# Supplementary Note: Substitutions at the Interface Between a Minibinder and a PTS IIA Subunit

## The covered surface

The binder covers a helical face of the target, where leucines and other nonpolar side chains lie among acidic and basic residues. The target is the lactose/cellobiose transporter subunit IIA of the phosphotransferase system (PTS) from Gammaproteobacteria, and the sequence shown may be one domain of it. The binder is a 63-residue minibinder. All structures and binding effects here were computed, not measured, and could be mistaken.

Target sequence: MEQAVRKIHEDESSEQMQEICMELIVNAGDARSCAFEAIEAAKQKEFAQSDALLVDSRKAALEAHRSQTSLIHKEACGEGVDMTMTLVHAQDHLMTALLAKDLAGELVSIYQELSHLKEQLAELKGEK

Starting binder sequence: SLEEYYIKLSKLLQKIQDLLDFLEDNGDEDDEDVIIIIEDFKNAIETAKLVIERIEKEIEDNQ

Predicted structure:
Amino acid sequence: MEQAVRKIHEDESSEQMQEICMELIVNAGDARSCAFEAIEAAKQKEFAQSDALLVDSRKAALEAHRSQTSLIHKEACGEGVDMTMTLVHAQDHLMTALLAKDLAGELVSIYQELSHLKEQLAELKGEK
Amino acid sequence: SLEEYYIKLSKLLQKIQDLLDFLEDNGDEDDEDVIIIIEDFKNAIETAKLVIERIEKEIEDNQ
């Protein structure tokens, strides 16, 4: 009985940490994927779609950050030593996704400005 | 005017170059995402340079 109760307790704690870590990884992946899709849409001059994808990327990054906060709190309470190594891995994915999200925003803005300048130049030449 | 567009594009090119320099100095060069994003900044630079060359030729052709 005591061994069975300890096993059940350990399984529940491990499941909670794994669920939060999985949510972090999934949302970070979504943020990254949306960021790169936004860049590709901007390259194709689909700027409305690109802006919508940046919004989706930021929403996913926010959800990943909420999961990160939850994991940090659980780690500070001394839970999940094995999850500490997984937490480091998941946080690395989040940092990469946040960088991709921010840089995608810059690239989209650059492609929009390039497209605008090209159109203005073409109008100037055509109007002459 | 062509000169106004040249100035705007030159400023944009400098902004892109500054962002690329920052990313190359501070990014993890072994990170695949960093590598892909660097290539996208380089592509944006090349595009801007091609447009600049066209404007420079138009300015020279108009004296």
């Amino acid at each position: 009985m005591e061994q069975a109760v300890r096993k059940i307790h350990e399984d529940e704690s491990s499941e909670q940490m794994q669920e939060i870590c999985m949510e972090l990884i999934v949302n970070a992946g979504d943020a990254r994927s949306c960021a790169f899709e936004a860049i590709e849409a901007a390259k194709q001059k689909e700027f409305a779609q690109s802006d919508a994808l940046l919004v989706d990327s930021r929403k996913a990054a926010l959800e990943a950050h909420r999961s990160q906060t939850s994991l940090i709190h659980k780690e500070a309470c001394g839970e999940g030593v094995d999850m500490t190594m997984t937490l480091v891995h998941a946080q690395d994915h989040l940092m990469t996704a946040l960088l991709a999200k921010d840089l995608a925003g810059e690239l989209v803005s650059i492609y929009q400005e390039l497209s605008h300048l090209k159109e203005q130049l073409a109008e100037l030449k055509g109007e002459k | 005017s062509l000169e106004e567009y040249y100035i705007k594009l030159s400023k944009l090119l400098q902004k892109i170059q500054d962002l690329l320099d920052f990313l190359e100095d501070n990014g993890d060069e072994d990170d695949e995402d960093v590598i892909i994003i660097i290539e996208d900044f380089k592509n944006a630079i090349e595009t801007a340079k091609l447009v600049i060359e066209r404007i420079e030729k138009e300015i020279e052709d108009n004296q």

In the starting model, binder helix 1 placed L2, Y5, K8, L9, L12 and I16 along target residues from L124 back to I110, with K15 paired to target E106. Helix 2 set D33 against target R32, I37 and F41 against the nonpolar patch around L103, and E58 beside target K125. Each trial altered the parent, meaning the best-ranked design so far, at two positions.

## Helix 1 and its charged neighbors

Trial 1 combined I16R and D33A. In the parent, binder I16 lay against target I110, while D33 contacted R32 and F36 and formed a salt bridge with R32. The variant fell far behind in the prediction, and the parent was kept. No dependable complex was modelled, so the new contacts are unknown. Losing the negative partner of R32 may have contributed, as may placing a charge near I110.

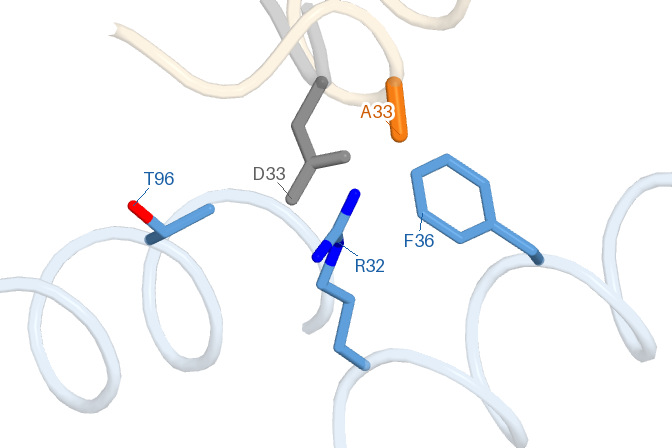
Close-up of D33A, with the old side chain in gray, the new one in orange and target residues R32, F36 and T96 in blue. Each close-up shows one of several predicted models, with close polar atoms joined by dashes; only those that persist from model to model count as bonds in the text.

Trial 2 paired L2G with L9N, both on helix 1. L2 had rested on target L124 and L9 on L117. The result was level with the parent, which was retained. G2 made no steady contact and N9 only grazed L117, but binder V51 and I55 gained contacts with L117, and I55 also reached L124. Those new nonpolar contacts may have offset the losses.

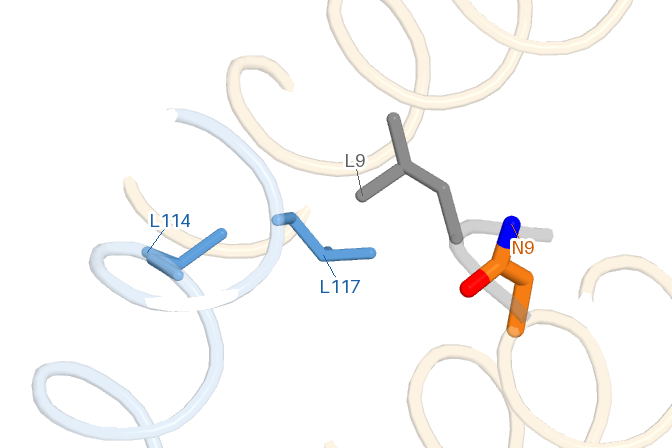
Close-up of L9N with target residues L114 and L117.

Trial 3 introduced K15Q and N43H. K15 had formed a salt bridge with target E106, whereas N43 had only a marginal contact with Y111. The predicted effect was strongly negative, and the parent stood. The model gave no reliable placement for either new side chain. Neutral glutamine cannot replace lysine's charge pairing with E106, a plausible cause, though N43H was not tested separately.

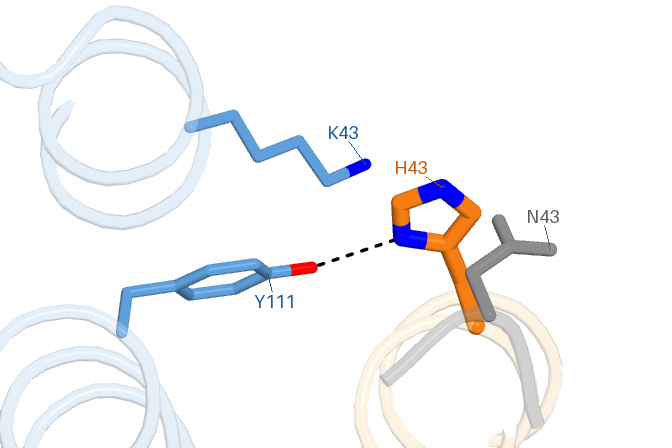
Close-up of N43H with target residues K43 and Y111.

Trial 4 changed helix 2 through A48I and E58K. A48 had made slight contact with target L114, and E58 had paired with K125. In silico, the variant underperformed the parent by a wide margin and was dropped. Its binding arrangement could not be trusted. E58K would set a positive charge where K125 had met a negative one, so repulsion is a likely factor.

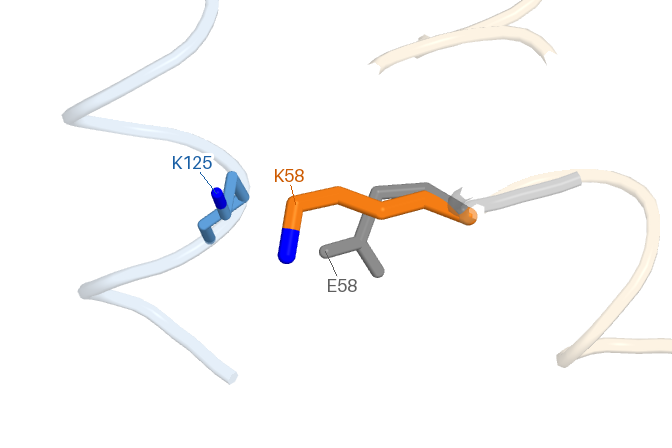
Close-up of E58K, laid onto the earlier design's pose, with target residue K125.

Trial 5 joined Y5R to K8E on helix 1. Y5 had contacted target L117 and Q120, and K8 had also lain on L117. This pair was expected to reduce affinity greatly, leaving the parent unchanged. Where the new side chains would sit remained unresolved. A charged arginine in place of tyrosine probably suits nonpolar L117 poorly, but the share owed to K8E is unknown.

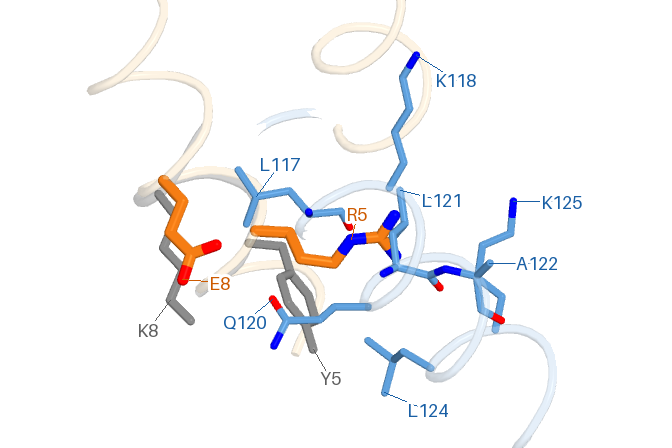
Close-up of Y5R and K8E, laid onto the earlier design's pose, with target residues L117, K118, Q120, L121, A122, L124 and K125.

## Around binder L12

Trial 6 tested L12N with L19I. L12 had contacted target E113 and L114, and L19 had contacted E106. The variant ranked lower, and the parent was carried on. Its contacts could not be assigned with confidence. Polar asparagine is a weaker match than leucine for L114, which may explain part of the drop.

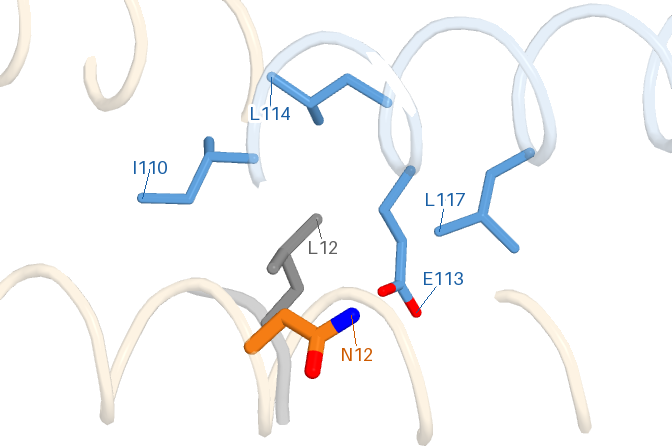
Close-up of L12N, laid onto the earlier design's pose, with target residues I110, E113, L114 and L117.

Trial 7 put aromatic rings at two nonpolar positions, L12Y and I37F. L12 had touched target E113 and L114, while I37 had lain among F36, A100 and L103. The pair came out far behind in the prediction, so the parent remained. With no trustworthy complex, the fit of the rings cannot be described. Their extra bulk may have been hard to accommodate at one or both sites.

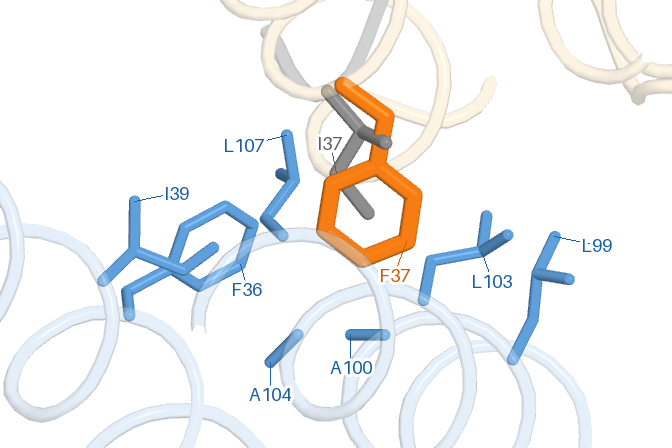
Close-up of I37F, laid onto the earlier design's pose, with target residues F36, I39, L99, A100, L103, A104 and L107.

Trial 8 combined Y5Q and L12F. Y5 had met target L117 and Q120, and L12 had met E113 and L114. The predicted effect was negative, and neither substitution was kept. Again, the modelled complex was too uncertain to supply contacts. The larger ring at position 12 is one possible cause, but the trial did not separate it from Y5Q.

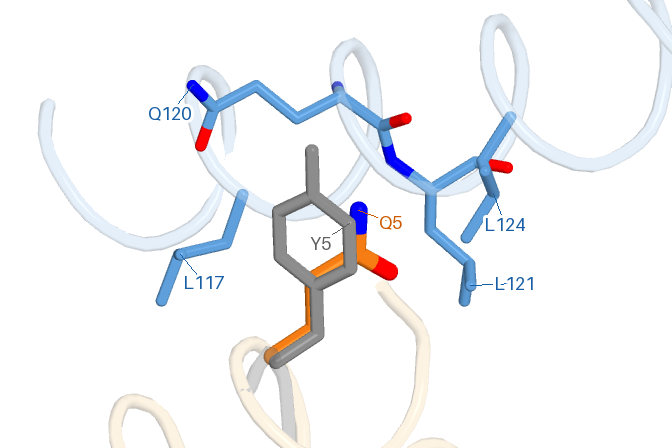
Close-up of Y5Q, laid onto the earlier design's pose, with target residues L117, Q120, L121 and L124.

## Helix 2 and its facing patches

Trial 9 made V34K and V51F. V34 had no steady target contact, and V51 had lain on target K118. The variant underperformed in silico, and the parent was retained. K34 likewise found no steady contact, F51 turned up against L114 instead of K118, and binder I37 lost A100. The larger ring at position 51 may have disturbed the neighboring fit.

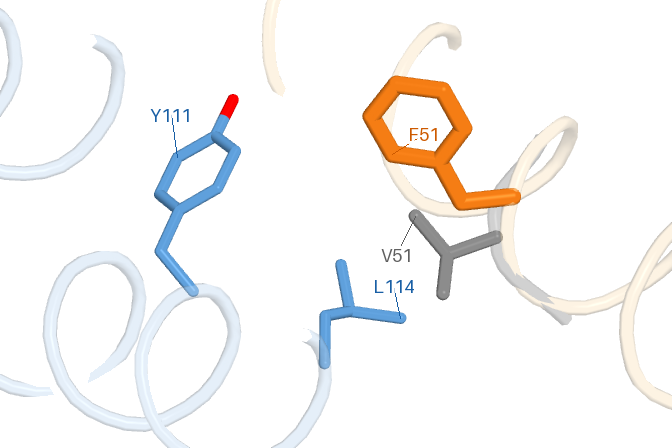
Close-up of V51F, with the old binder laid onto the new pose, and target residues Y111 and L114.

Trial 10 brought together Y5Q and I37L. Y5 had contacted target L117 and Q120, and I37 had contacted F36, A100 and L103. This variant ranked higher and became the parent. Q5 kept L117 and gained a hydrogen bond to Q120, while L37 held the same three contacts as I37. The polar match between Q5 and Q120 may have helped, but the contacts do not show what I37L contributed.

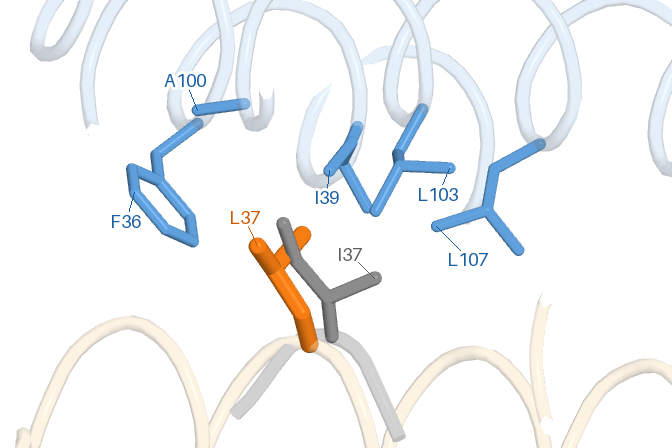
Close-up of I37L with target residues F36, I39, A100, L103 and L107.

Trial 11 altered this new parent with A44L and R54Q. A44 had lain on target Y111, and R54 had touched L121 and paired with E127. The outcome was a lower rank, and the parent stayed in place. L44 added I110 to its contact with Y111, and Q54 still met L121 but lost the salt bridge. That lost charge pairing may have outweighed the added nonpolar contact.

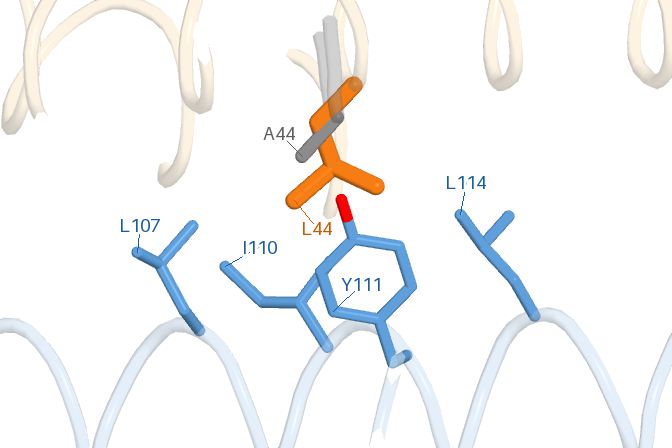
Close-up of A44L with target residues L107, I110, Y111 and L114.

Trial 12 comprised D31E, in the loop, and F41R. D31 had made only light contact with target T96, and F41 had rested on L103 and L107. The variant was expected to reduce affinity sharply, and the parent was kept. No contacts could be read with confidence. Swapping an aromatic ring for a charge beside two leucines is the likelier source of trouble, though D31E was never isolated.

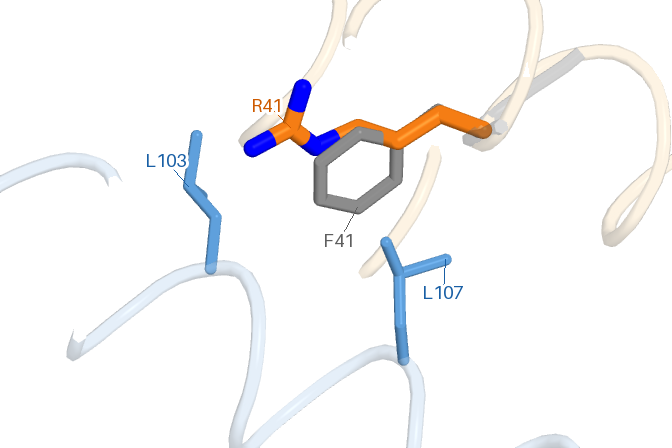
Close-up of F41R, laid onto the earlier design's pose, with target residues L103 and L107.

Trial 13 carried R54F and E58Q. R54 had touched target L121 and paired with E127, and E58 had paired with K125. It came out behind in the prediction, so the parent was unchanged. F54 lay on K125, and Q58 had no steady contact. Elsewhere, binder K8 lost its salt bridge with E113 and V51 lost K118. The loss of several charge pairs fits the decline.

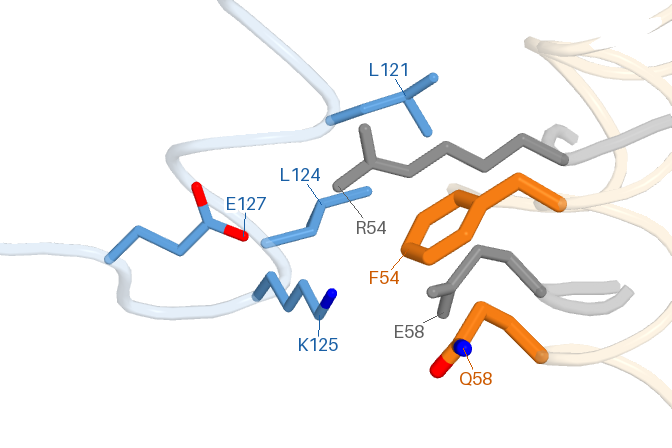
Close-up of R54F and E58Q with target residues L121, L124, K125 and E127.

Trial 14 applied K8M and A48K. K8 had contacted and paired with target E113, and A48 had brushed L114. The variant ranked much lower, and the parent held its place. The computed complex was not dependable enough to show the replacements' contacts. Methionine cannot preserve the charge pairing with E113, a possible reason, but A48K may also have mattered.

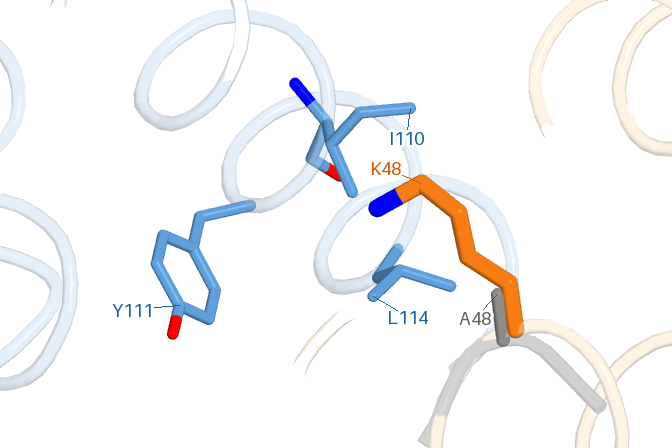
Close-up of A48K, laid onto the earlier design's pose, with target residues I110, Y111 and L114.

Trial 15 placed tryptophan at two helix 2 positions, D33W and F41W. D33 had contacted target R32, F36 and T96 and paired with R32, while F41 had met L103 and L107. In silico the pair underperformed by a large margin, and the parent was retained. Neither tryptophan had a trustworthy position. Tryptophan offers no negative charge to R32, which may be part of the cause.

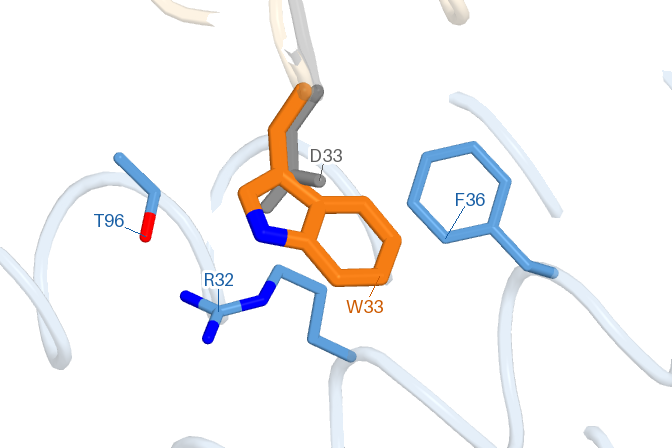
Close-up of D33W with target residues R32, F36 and T96.

## The L103 patch and the K125 end

Trial 16 combined L19I with R54E. L19 had contacted target L103 and E106, and R54 had touched L121 and paired with E127. The variant outperformed the parent in silico and replaced it. I19 held the same contacts, while E54 kept L121 and formed a salt bridge with K125 in place of the one with E127. The new charge pairing is a plausible benefit, but the two substitutions were not separated.

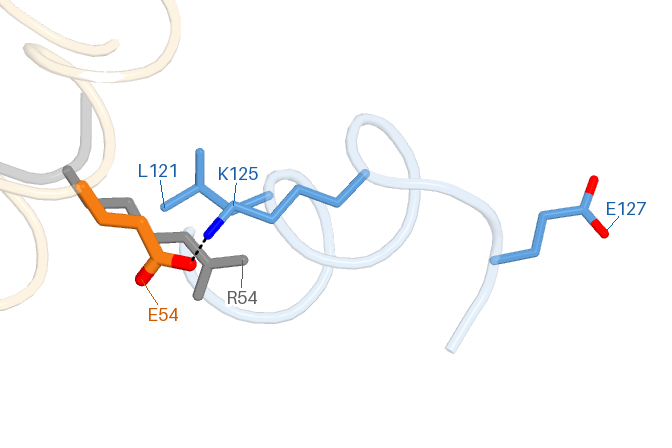
Close-up of R54E with target residues L121, K125 and E127.

Trial 17 joined Q5I to I36R. Q5 had contacted target L117 and Q120, with a hydrogen bond to Q120, and I36 had lain on F36. The predicted effect was positive, making this variant the parent. I5 touched L117, Q120, L121 and L124, and binder D40 gained I39. R36 stayed on F36 but came close to like-charged R32. The broader nonpolar contact of I5 may account for the gain, whereas the contacts do not explain any benefit from I36R.

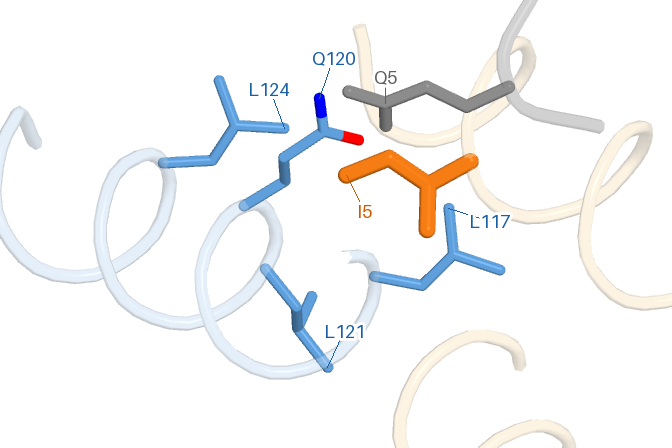
Close-up of Q5I with target residues L117, Q120, L121 and L124.

## The final complex

The variant from trial 17 was the best overall and ranked far above the starting design. It differs from the start by Y5I, L19I, I36R, I37L and R54E.

Final binder sequence: SLEEIYIKLSKLLQKIQDILDFLEDNGDEDDEDVIRLIEDFKNAIETAKLVIEEIEKEIEDNQ

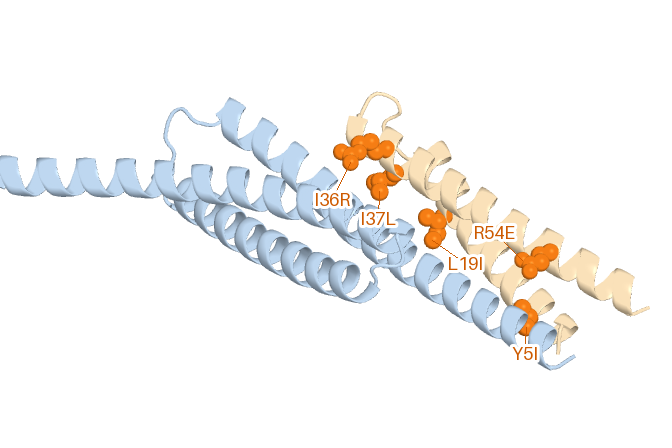
The whole final complex, with the target in pale blue, the binder in pale orange and the side chains that differ from the start as orange spheres.

## What this target wants from a binder

The predictions favor a nonpolar stripe on helix 1 facing target I110, L114, L117, L121 and L124. Isoleucine served well at binder position 5, where glutamine had also appeared in an improved design. Leucine at position 12 is the safer choice, since asparagine, tyrosine and phenylalanine all appeared in lower-ranked pairs. L2 and L9 seem less critical, as their joint replacement made little difference.

On helix 2, the patch around target F36, A100 and L103 accepted leucine at position 37, while phenylalanine there belonged to a failed pair. F41 is best kept against L103 and L107, as arginine and tryptophan both accompanied large predicted losses. Small A48 also seems worth keeping, since isoleucine and lysine fared badly in combination.

Charge should complement the target: an acid at position 33 for R32, a lysine at 15 for E106, and acids at 54 and 58 for K125. Neutral replacements at these sites, and a lysine at 58, all came in lower-ranked pairs. K8 is also best left alone. Because every trial changed two residues, these lessons are tentative for any single position, and the value of R36 beside R32 remains unexplained.